# Mutating a minibinder against Eumalacostraca profilin

Target, profilin from Eumalacostraca: MPTREELVKLSSSFADQGNLAMSGVHIGGEKFFYLSGTDKVIRCKKGKSGMHSMKTLQTILVAVFEEPIQHPQVANVVESLGDYLISMSY

Starting minibinder: QRRERYRLLFFIELRIRRLENGEYLIAIFIDRDDDGDIRVVVEVFRYPYRDRDDEPELIYRREFVVRESFRDRDLPIRPFFEAVREGLEFLQ

In silico complex, binder last:
Amino acid sequence: MPTREELVKLSSSFADQGNLAMSGVHIGGEKFFYLSGTDKVIRCKKGKSGMHSMKTLQTILVAVFEEPIQHPQVANVVESLGDYLISMSY
Amino acid sequence: QRRERYRLLFFIELRIRRLENGEYLIAIFIDRDDDGDIRVVVEVFRYPYRDRDDEPELIYRREFVVRESFRDRDLPIRPFFEAVREGLEFLQ
Repeated sequence: MPTREELVKLSSSFADQGNLAMSGVHIGGEKFFYLSGTDKVIRCKKGKSGMHSMKTLQTILVAVFEEPIQHPQVANVVESLGDYLISMSY
Repeated sequence: QRRERYRLLFFIELRIRRLENGEYLIAIFIDRDDDGDIRVVVEVFRYPYRDRDDEPELIYRREFVVRESFRDRDLPIRPFFEAVREGLEFLQ
């Protein structure tokens, strides 16, 4: 279960991702190493696990997955749902 | 040794815009059971107002069993949409 502090820090990171290369992203007490991102997306990895996050108008979507699930499959789900939320003004 | 498991934890935080009921978390767990079927559990939690130590409240739960071909594009997305829609409608 992610903490409130972890969610707040992630939410604020989309506008300035420069610190993520050093700090990483913490979800449920686990540190995920920053791979890349856009103004709406943050991607991270930790060994066999990964994280994909997308910012919408009013939400932050975060998906944590592990092998055998691969990042492209998760990105498809997250971004499809994120687009839906944006279409609903969320 | 357990069977190969898929774990996808998915959550949505609604903090950026004003909602008076706090934040949402959508938690999604995807497992493969012993028979090879894919089980998807979707739970939506509401975190109370900031500065409160109250436990998140479970406001929605659904469980789906899908065939081995769960990777087909049309299965995992629908439970996510249903959970999100119900949570948002509950708050309106």

All structures and binding outcomes here were predicted computationally, and none was measured in an assay.

## The first two strands and the helix

The first mutant was I12W/R17Y/L25R. Binder I12 rested on target T59, loop residue R17 grazed target Q58, and L25 in the second strand lay against target M1 and P2. Its predicted binding was judged worse than that of the parent sequence, here the starting design. No reliable bound arrangement emerged, so the cause was unclear, though a bulky tryptophan or a charge on a nonpolar patch could each have interfered.

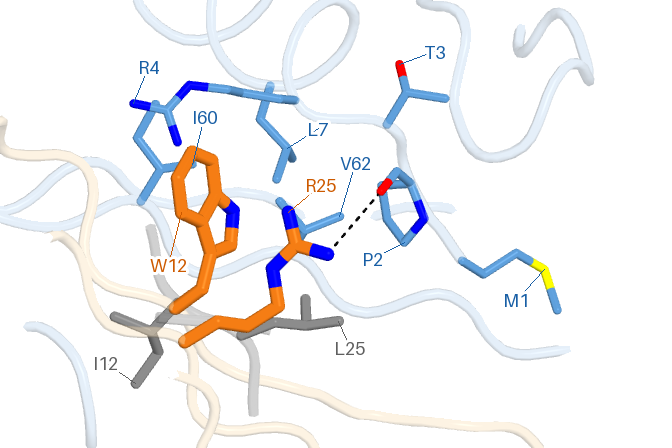
I12W and L25R near target M1, P2, L7 and I60, with old side chains gray, new ones orange and target residues blue. These views use one predicted model apiece and draw its polar contacts as dashes; some don't hold up in repeat predictions, and the text doesn't count them.

F81L changed a binder helix residue that touched S80, L81 and Y84 on a target helix. The prediction put it ahead, and it became the parent sequence. The leucine kept target L81 and Y84 but left S80, while binder I77 reached target V77. A smaller hydrophobic side chain may have let the two helices settle together more comfortably.

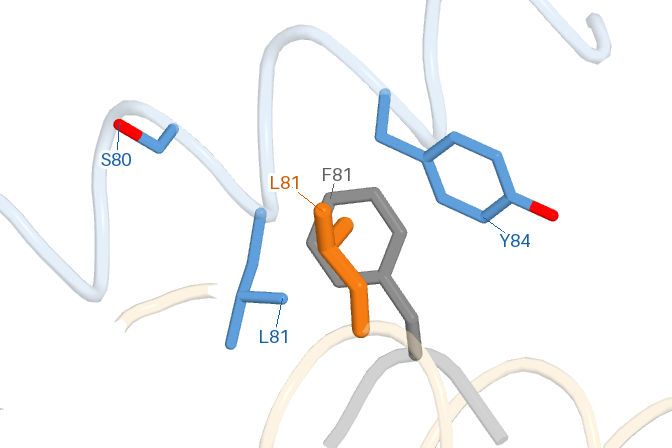
F81L beside target S80, L81 and Y84.

In F45R/R50D, binder F45 in the third strand had covered target M1, and loop residue R50 had brushed target R4. The computed verdict was unfavorable. R45 still met M1, but D50 had no stable partner. Binder L25 also lost target M1 and P2, and binder F10 lost target L61. A charge beside the methionine may have unsettled this nonpolar cluster, although neither mutation was tried alone.

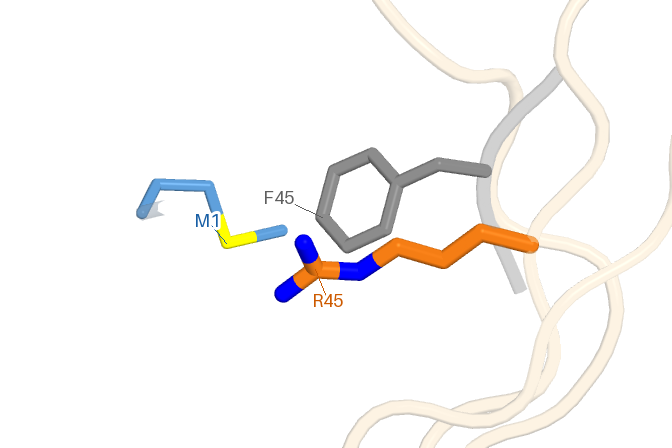
F45R beside target M1.

Next came E13F/F80L. Binder E13, in the first strand, touched target L7 and formed a backbone hydrogen bond with target I60, while helix residue F80 contacted target V77 and L81. Binding was predicted to be better, and both mutations entered the parent sequence. F13 kept the backbone bond and packed against target L7, V8 and I60, whereas L80 retained only target L81. That greasy patch plausibly suited a ring better than a carboxylate, but the credit belonged to the pair.

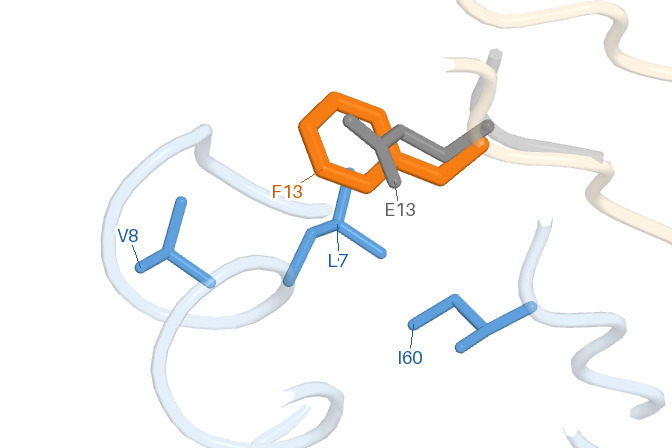
E13F among target L7, V8 and I60.

## The binder's N-terminal loop and central sheet

Y6M/L9M altered binder Y6, a loop residue lying on target P68 and I69, and L9, whose backbone paired with target V64. It was expected to come out level with the parent sequence, which was retained. M6 lost the loop contacts, while M9 kept the backbone bond and added side-chain packing on V64. Either the gain offset the loss or neither mattered much.

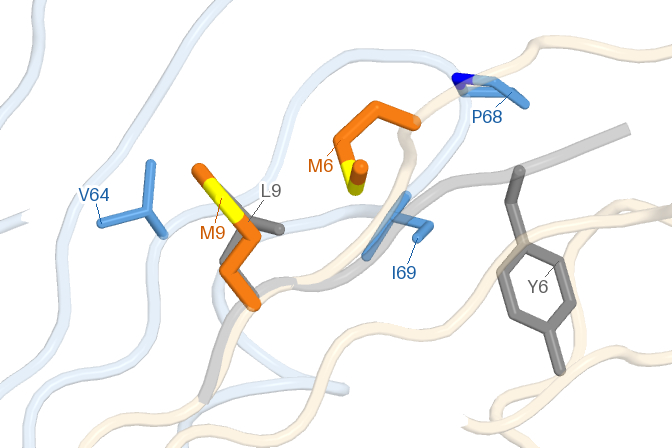
Y6M and L9M near target V64, P68 and I69.

E4Y/L25F/F45I replaced binder E4, which touched target P68, along with L25 and F45, which sat on target P2 and M1 respectively. The modelled verdict was strongly unfavorable. Neither Y4 nor F25 held a lasting contact, though I45 stayed on M1. Binder F10 lost target L61, F13 lost target V8, and E23 lost target R4. Reshaping two neighboring strands may have disturbed the wider interface, but no single mutation could be blamed.

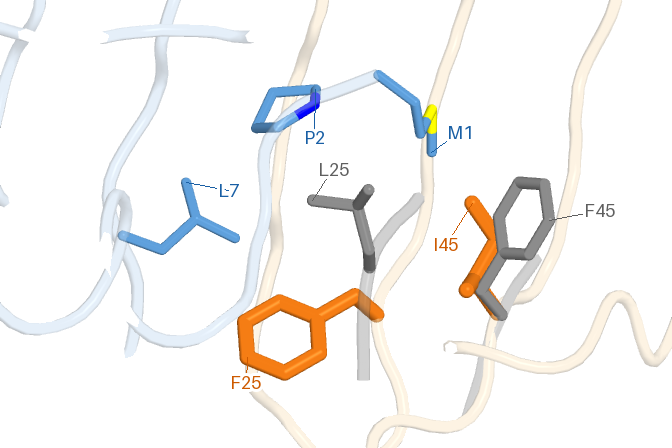
L25F and F45I near target M1, P2 and L7.

In I12N/F13Y/Q92M, binder I12 had packed on target T59 and L61, F13 on target L7, V8 and I60, and terminal Q92 had skimmed target Y90. Predicted binding was judged worse than the parent's. N12 hydrogen-bonded to T59 and the I60 backbone while still touching L61, Y13 kept the phenylalanine's contacts, and M92 leaned on Y90. Elsewhere, binder E23 lost target R4 and binder L80 lost target L81. The new hydrogen bonds perhaps failed to repay the cost of taking polar groups out of water.

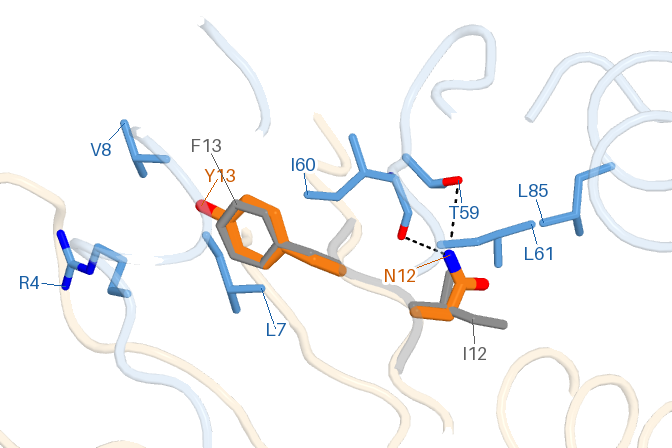
I12N and F13Y near target L7, V8, T59, I60 and L61.

F11V/F13L/D54K changed both F13 and binder F11, which lay against target P2 and V62 and shared a backbone bond with V62. Binder D54 was a loop residue with no regular partner. The model placed this mutant behind the parent sequence. Both backbone bonds survived, but V11 traded V62 packing for target L7, L13 no longer reached target V8, and K54 stayed free. Binder Y47 also lost its hydrogen bond to target P2. The smaller side chains probably filled the surface less completely than the two rings.

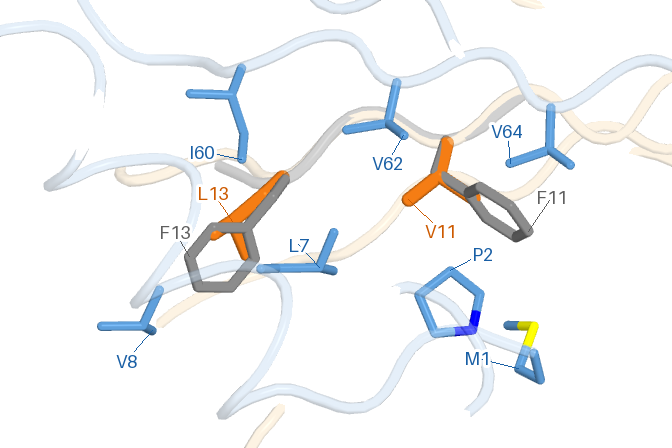
F11V and F13L near target P2, L7, V8, I60 and V62.

F11E alone put an acid where the binder's ring had met target P2 and V62. Here the predicted verdict was unfavorable. The glutamate touched both residues and preserved the backbone bond, so lost contacts did not explain the result. More likely, a carboxylate was costly to bury between a proline and a valine, neither of which could balance its charge.

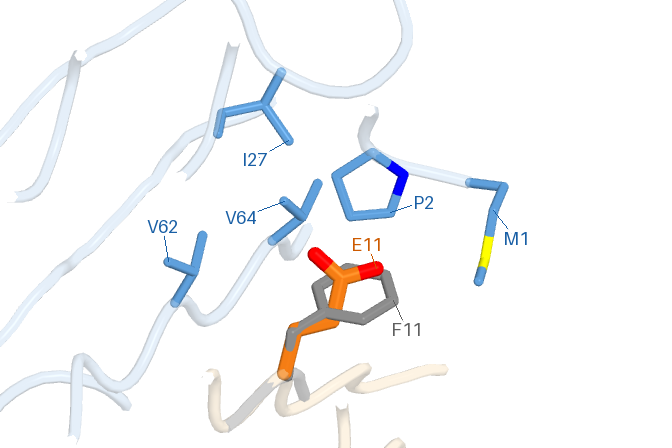
F11E near target M1, P2, I27, V62 and V64.

## The ends of the binder and the paired strand

E4K/Y6Q/F13Y combined mutations at binder E4 and Y6, which between them touched target P68 and I69, with another at F13 on the target's L7, V8 and I60 patch. Its computed binding was worse. K4 and Q6 both came away from the target, Y13 lost V8, and binder F10 lost target L61 while gaining target V77. Both mutants carrying Y13 had fallen behind, hinting that the hydroxyl was unwelcome, but each had other mutations too.

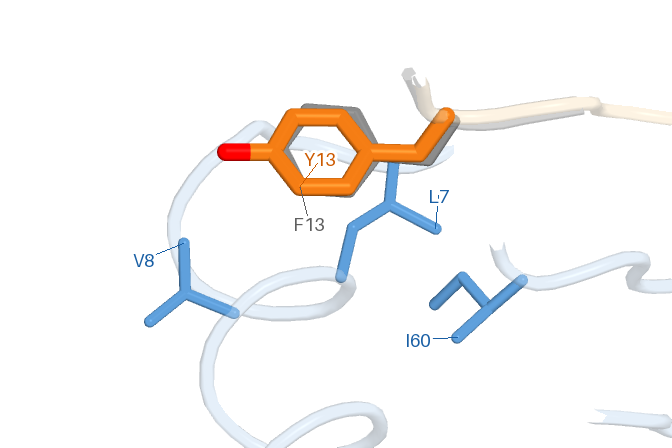
F13Y beside target L7, V8 and I60.

Q92R changed the binder's C-terminal residue, which had only a glancing contact with target Y90. The prediction left it level with the parent sequence, and it was not kept. Arginine made the same faint contact, suggesting that this end was too loosely engaged for the added charge to matter.

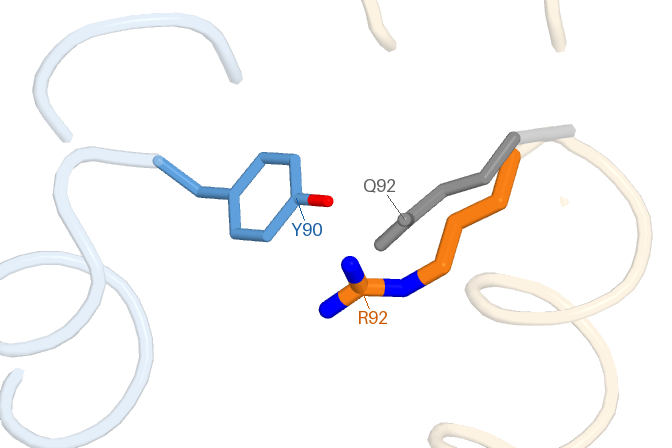
Q92R beside target Y90.

In F11L/F13E/R18E, binder F11 and F13 had been paired with target V62 and I60, and loop residue R18 had lightly touched target Y90. The modelled verdict was heavily unfavorable. Both backbone bonds vanished, as did the one from binder L9 to target V64. L11 now met target L61, E13 only grazed Y90, E18 had no partner, and binder I12 moved onto target L7. The strand appeared to have slipped out of alignment. Since the starting design had paired with E13 present, losing both rings together was a plausible cause.

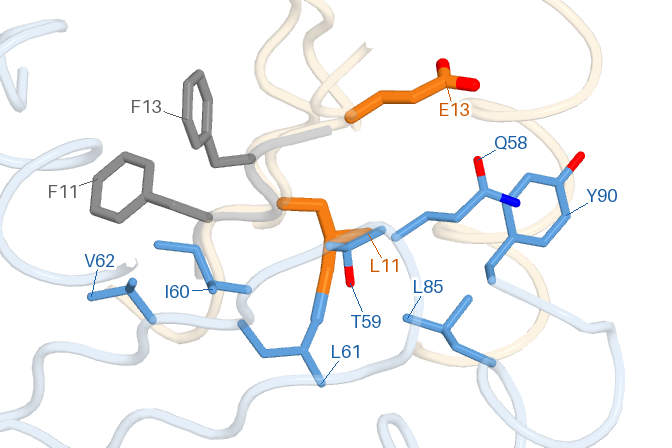
F11L and F13E near target residues Q58 to V62, L85 and Y90.

## The third strand and the outer loops

Y47F/D51E/D53K involved binder Y47, which hydrogen-bonded to the backbone of target P2 and packed on target T3, R4 and L7. The two loop aspartates had no persistent target contact. Binding was predicted to be better, and all three mutations joined the parent sequence. F47 kept R4 and L7 without the hydrogen bond, E51 and K53 stayed unengaged, and binder L9 gained packing on target V64. Several contacts with the target helix dropped away, so the contacts did not clearly explain the gain. A less polar ring or a less acidic loop might have helped.

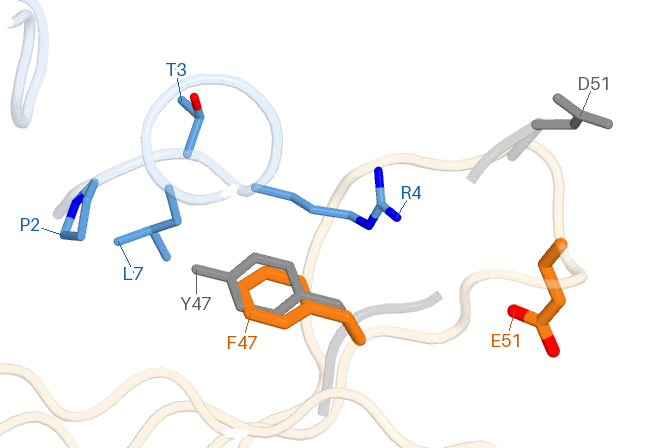
Y47F and D51E, with target P2, T3, R4 and L7.

F45Y added a hydroxyl to the binder ring resting on target M1. It was expected to finish even with the parent sequence, which stayed unchanged. Y45 still packed on M1, and binder L75 regained a contact with target V74. The ring probably did the same job either way, with room for the hydroxyl to face solvent.

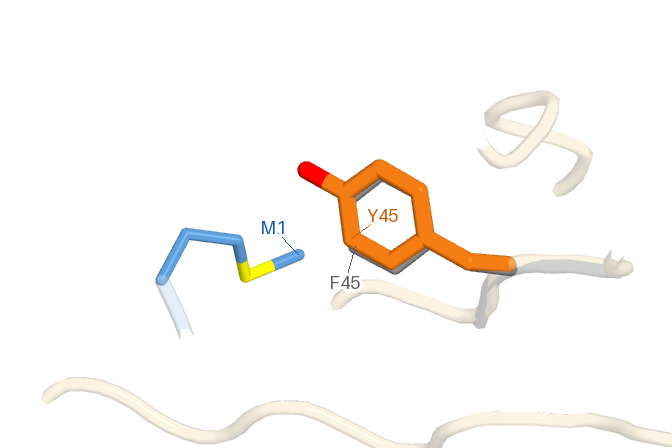
F45Y beside target M1.

D54Q/V66E changed a binder loop residue and one in the fourth strand, neither in consistent contact with the target. The computed verdict was neutral, and the pair was set aside. Q54 and E66 also made no lasting contact, so both positions probably lay too far from the interface to matter.

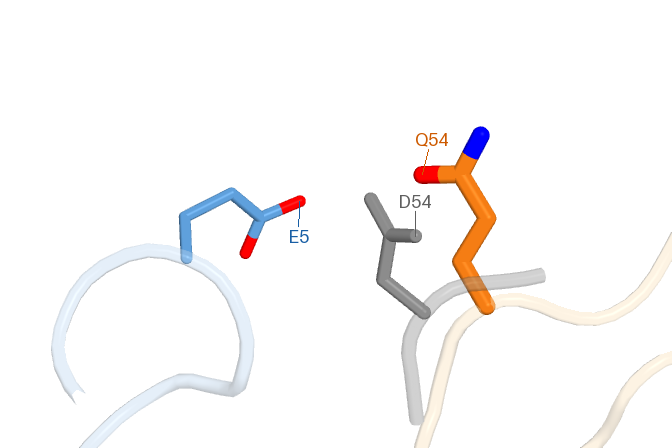
D54Q, with target E5.

F11E/D54Q/V65A again replaced the binder ring on target P2 and V62, this time alongside D54 and fourth-strand V65, both clear of the target. Predicted binding was judged worse. E11 lost P2 and its backbone bond and only brushed V62, and binder L9 lost its packing on target V64. Q54 and A65 remained unengaged. Given the earlier result for F11E alone, the glutamate was the likeliest cause.

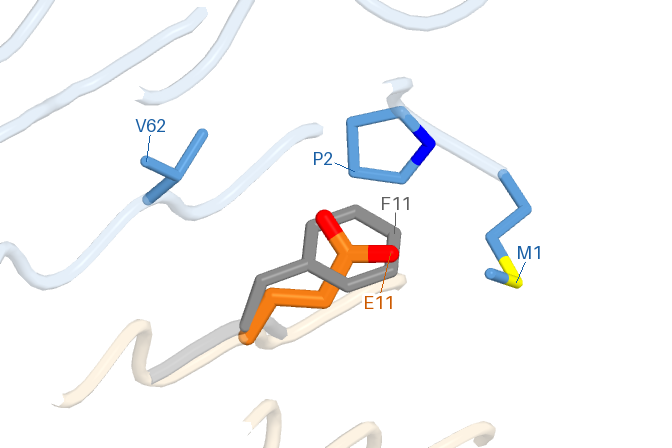
F11E near target M1, P2 and V62.

## The helix and the second strand

L80V shortened a binder helix residue that by now only skimmed target V77. The prediction put it behind the parent sequence. V80 lightly touched target V77 and L81, and binder L8, F10 and L75 even gained contacts, so the interface offered no obvious explanation. Valine's lower helix propensity, or poorer packing within the binder, may have been responsible.

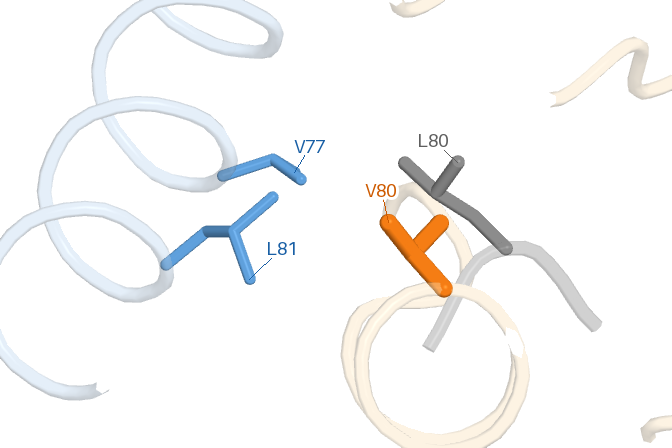
L80V beside target V77 and L81.

F29M replaced a ring in the binder's second strand that just reached target M1. The modelled verdict was neutral, so the parent sequence stood. M29 had no stable target contact, while binder L75 gained target V74 and binder L9 lost its packing on target V64. The ring's marginal contact apparently contributed little.

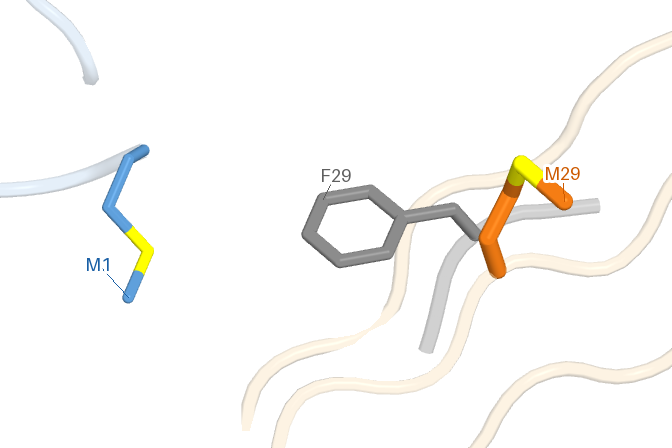
F29M near target M1.

## What this profilin wanted from a binder

The best design carried E13F/Y47F/D51E/D53K/F80L/F81L. It was predicted to bind far better than the starting design, with a confidently modelled interface.

Final sequence: QRRERYRLLFFIFLRIRRLENGEYLIAIFIDRDDDGDIRVVVEVFRFPYRERKDEPELIYRREFVVRESFRDRDLPIRPLLEAVREGLEFLQ

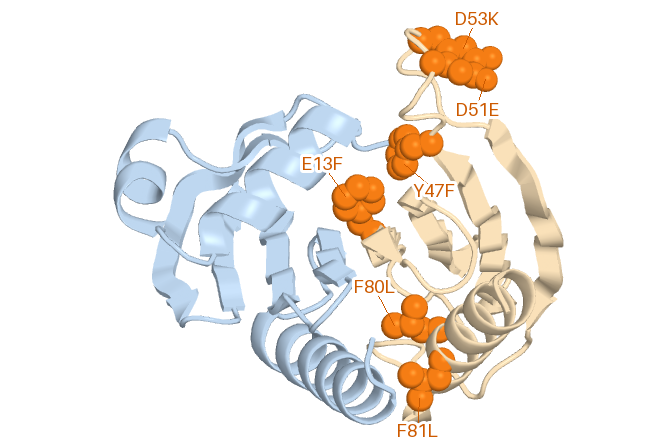
The final complex, with the target pale blue, the binder pale orange and side chains differing from the start as orange spheres.

The predictions favored a binder strand paired along the target's edge, with binder L9, F11, F13 and R15 making backbone bonds to target V64, V62, I60 and Q58. Its central side chains were hydrophobic. Binder F11 covered target P2 and V62, and F13 covered target L7, V8 and I60. On the other face, binder F10 met target L61, A63, V78 and L81, and I12 met target T59 and L61. The evidence was clearest for avoiding an acid at position 11, while the preferences at 12 and 13 rested on combined mutations.

Around the target's N-terminus, the predictions favored binder L25 and F47 against target L7, and either phenylalanine or tyrosine at 45 over target M1. Binder E23 formed a salt bridge with target R4, although that contact was never probed by mutating E23. On the binder helix, leucine was preferred to phenylalanine at 81 and to valine at 80. Binder positions 29, 54, 66 and 92 tolerated substitutions with no predicted gain.

The mutants that fared poorly in the predictions mostly put charged or polar groups on nonpolar patches, shrank the strand's two central rings, or reshaped binder positions 25 and 45 together. Extra hydrogen bonds or contacts did not by themselves mean better predicted binding.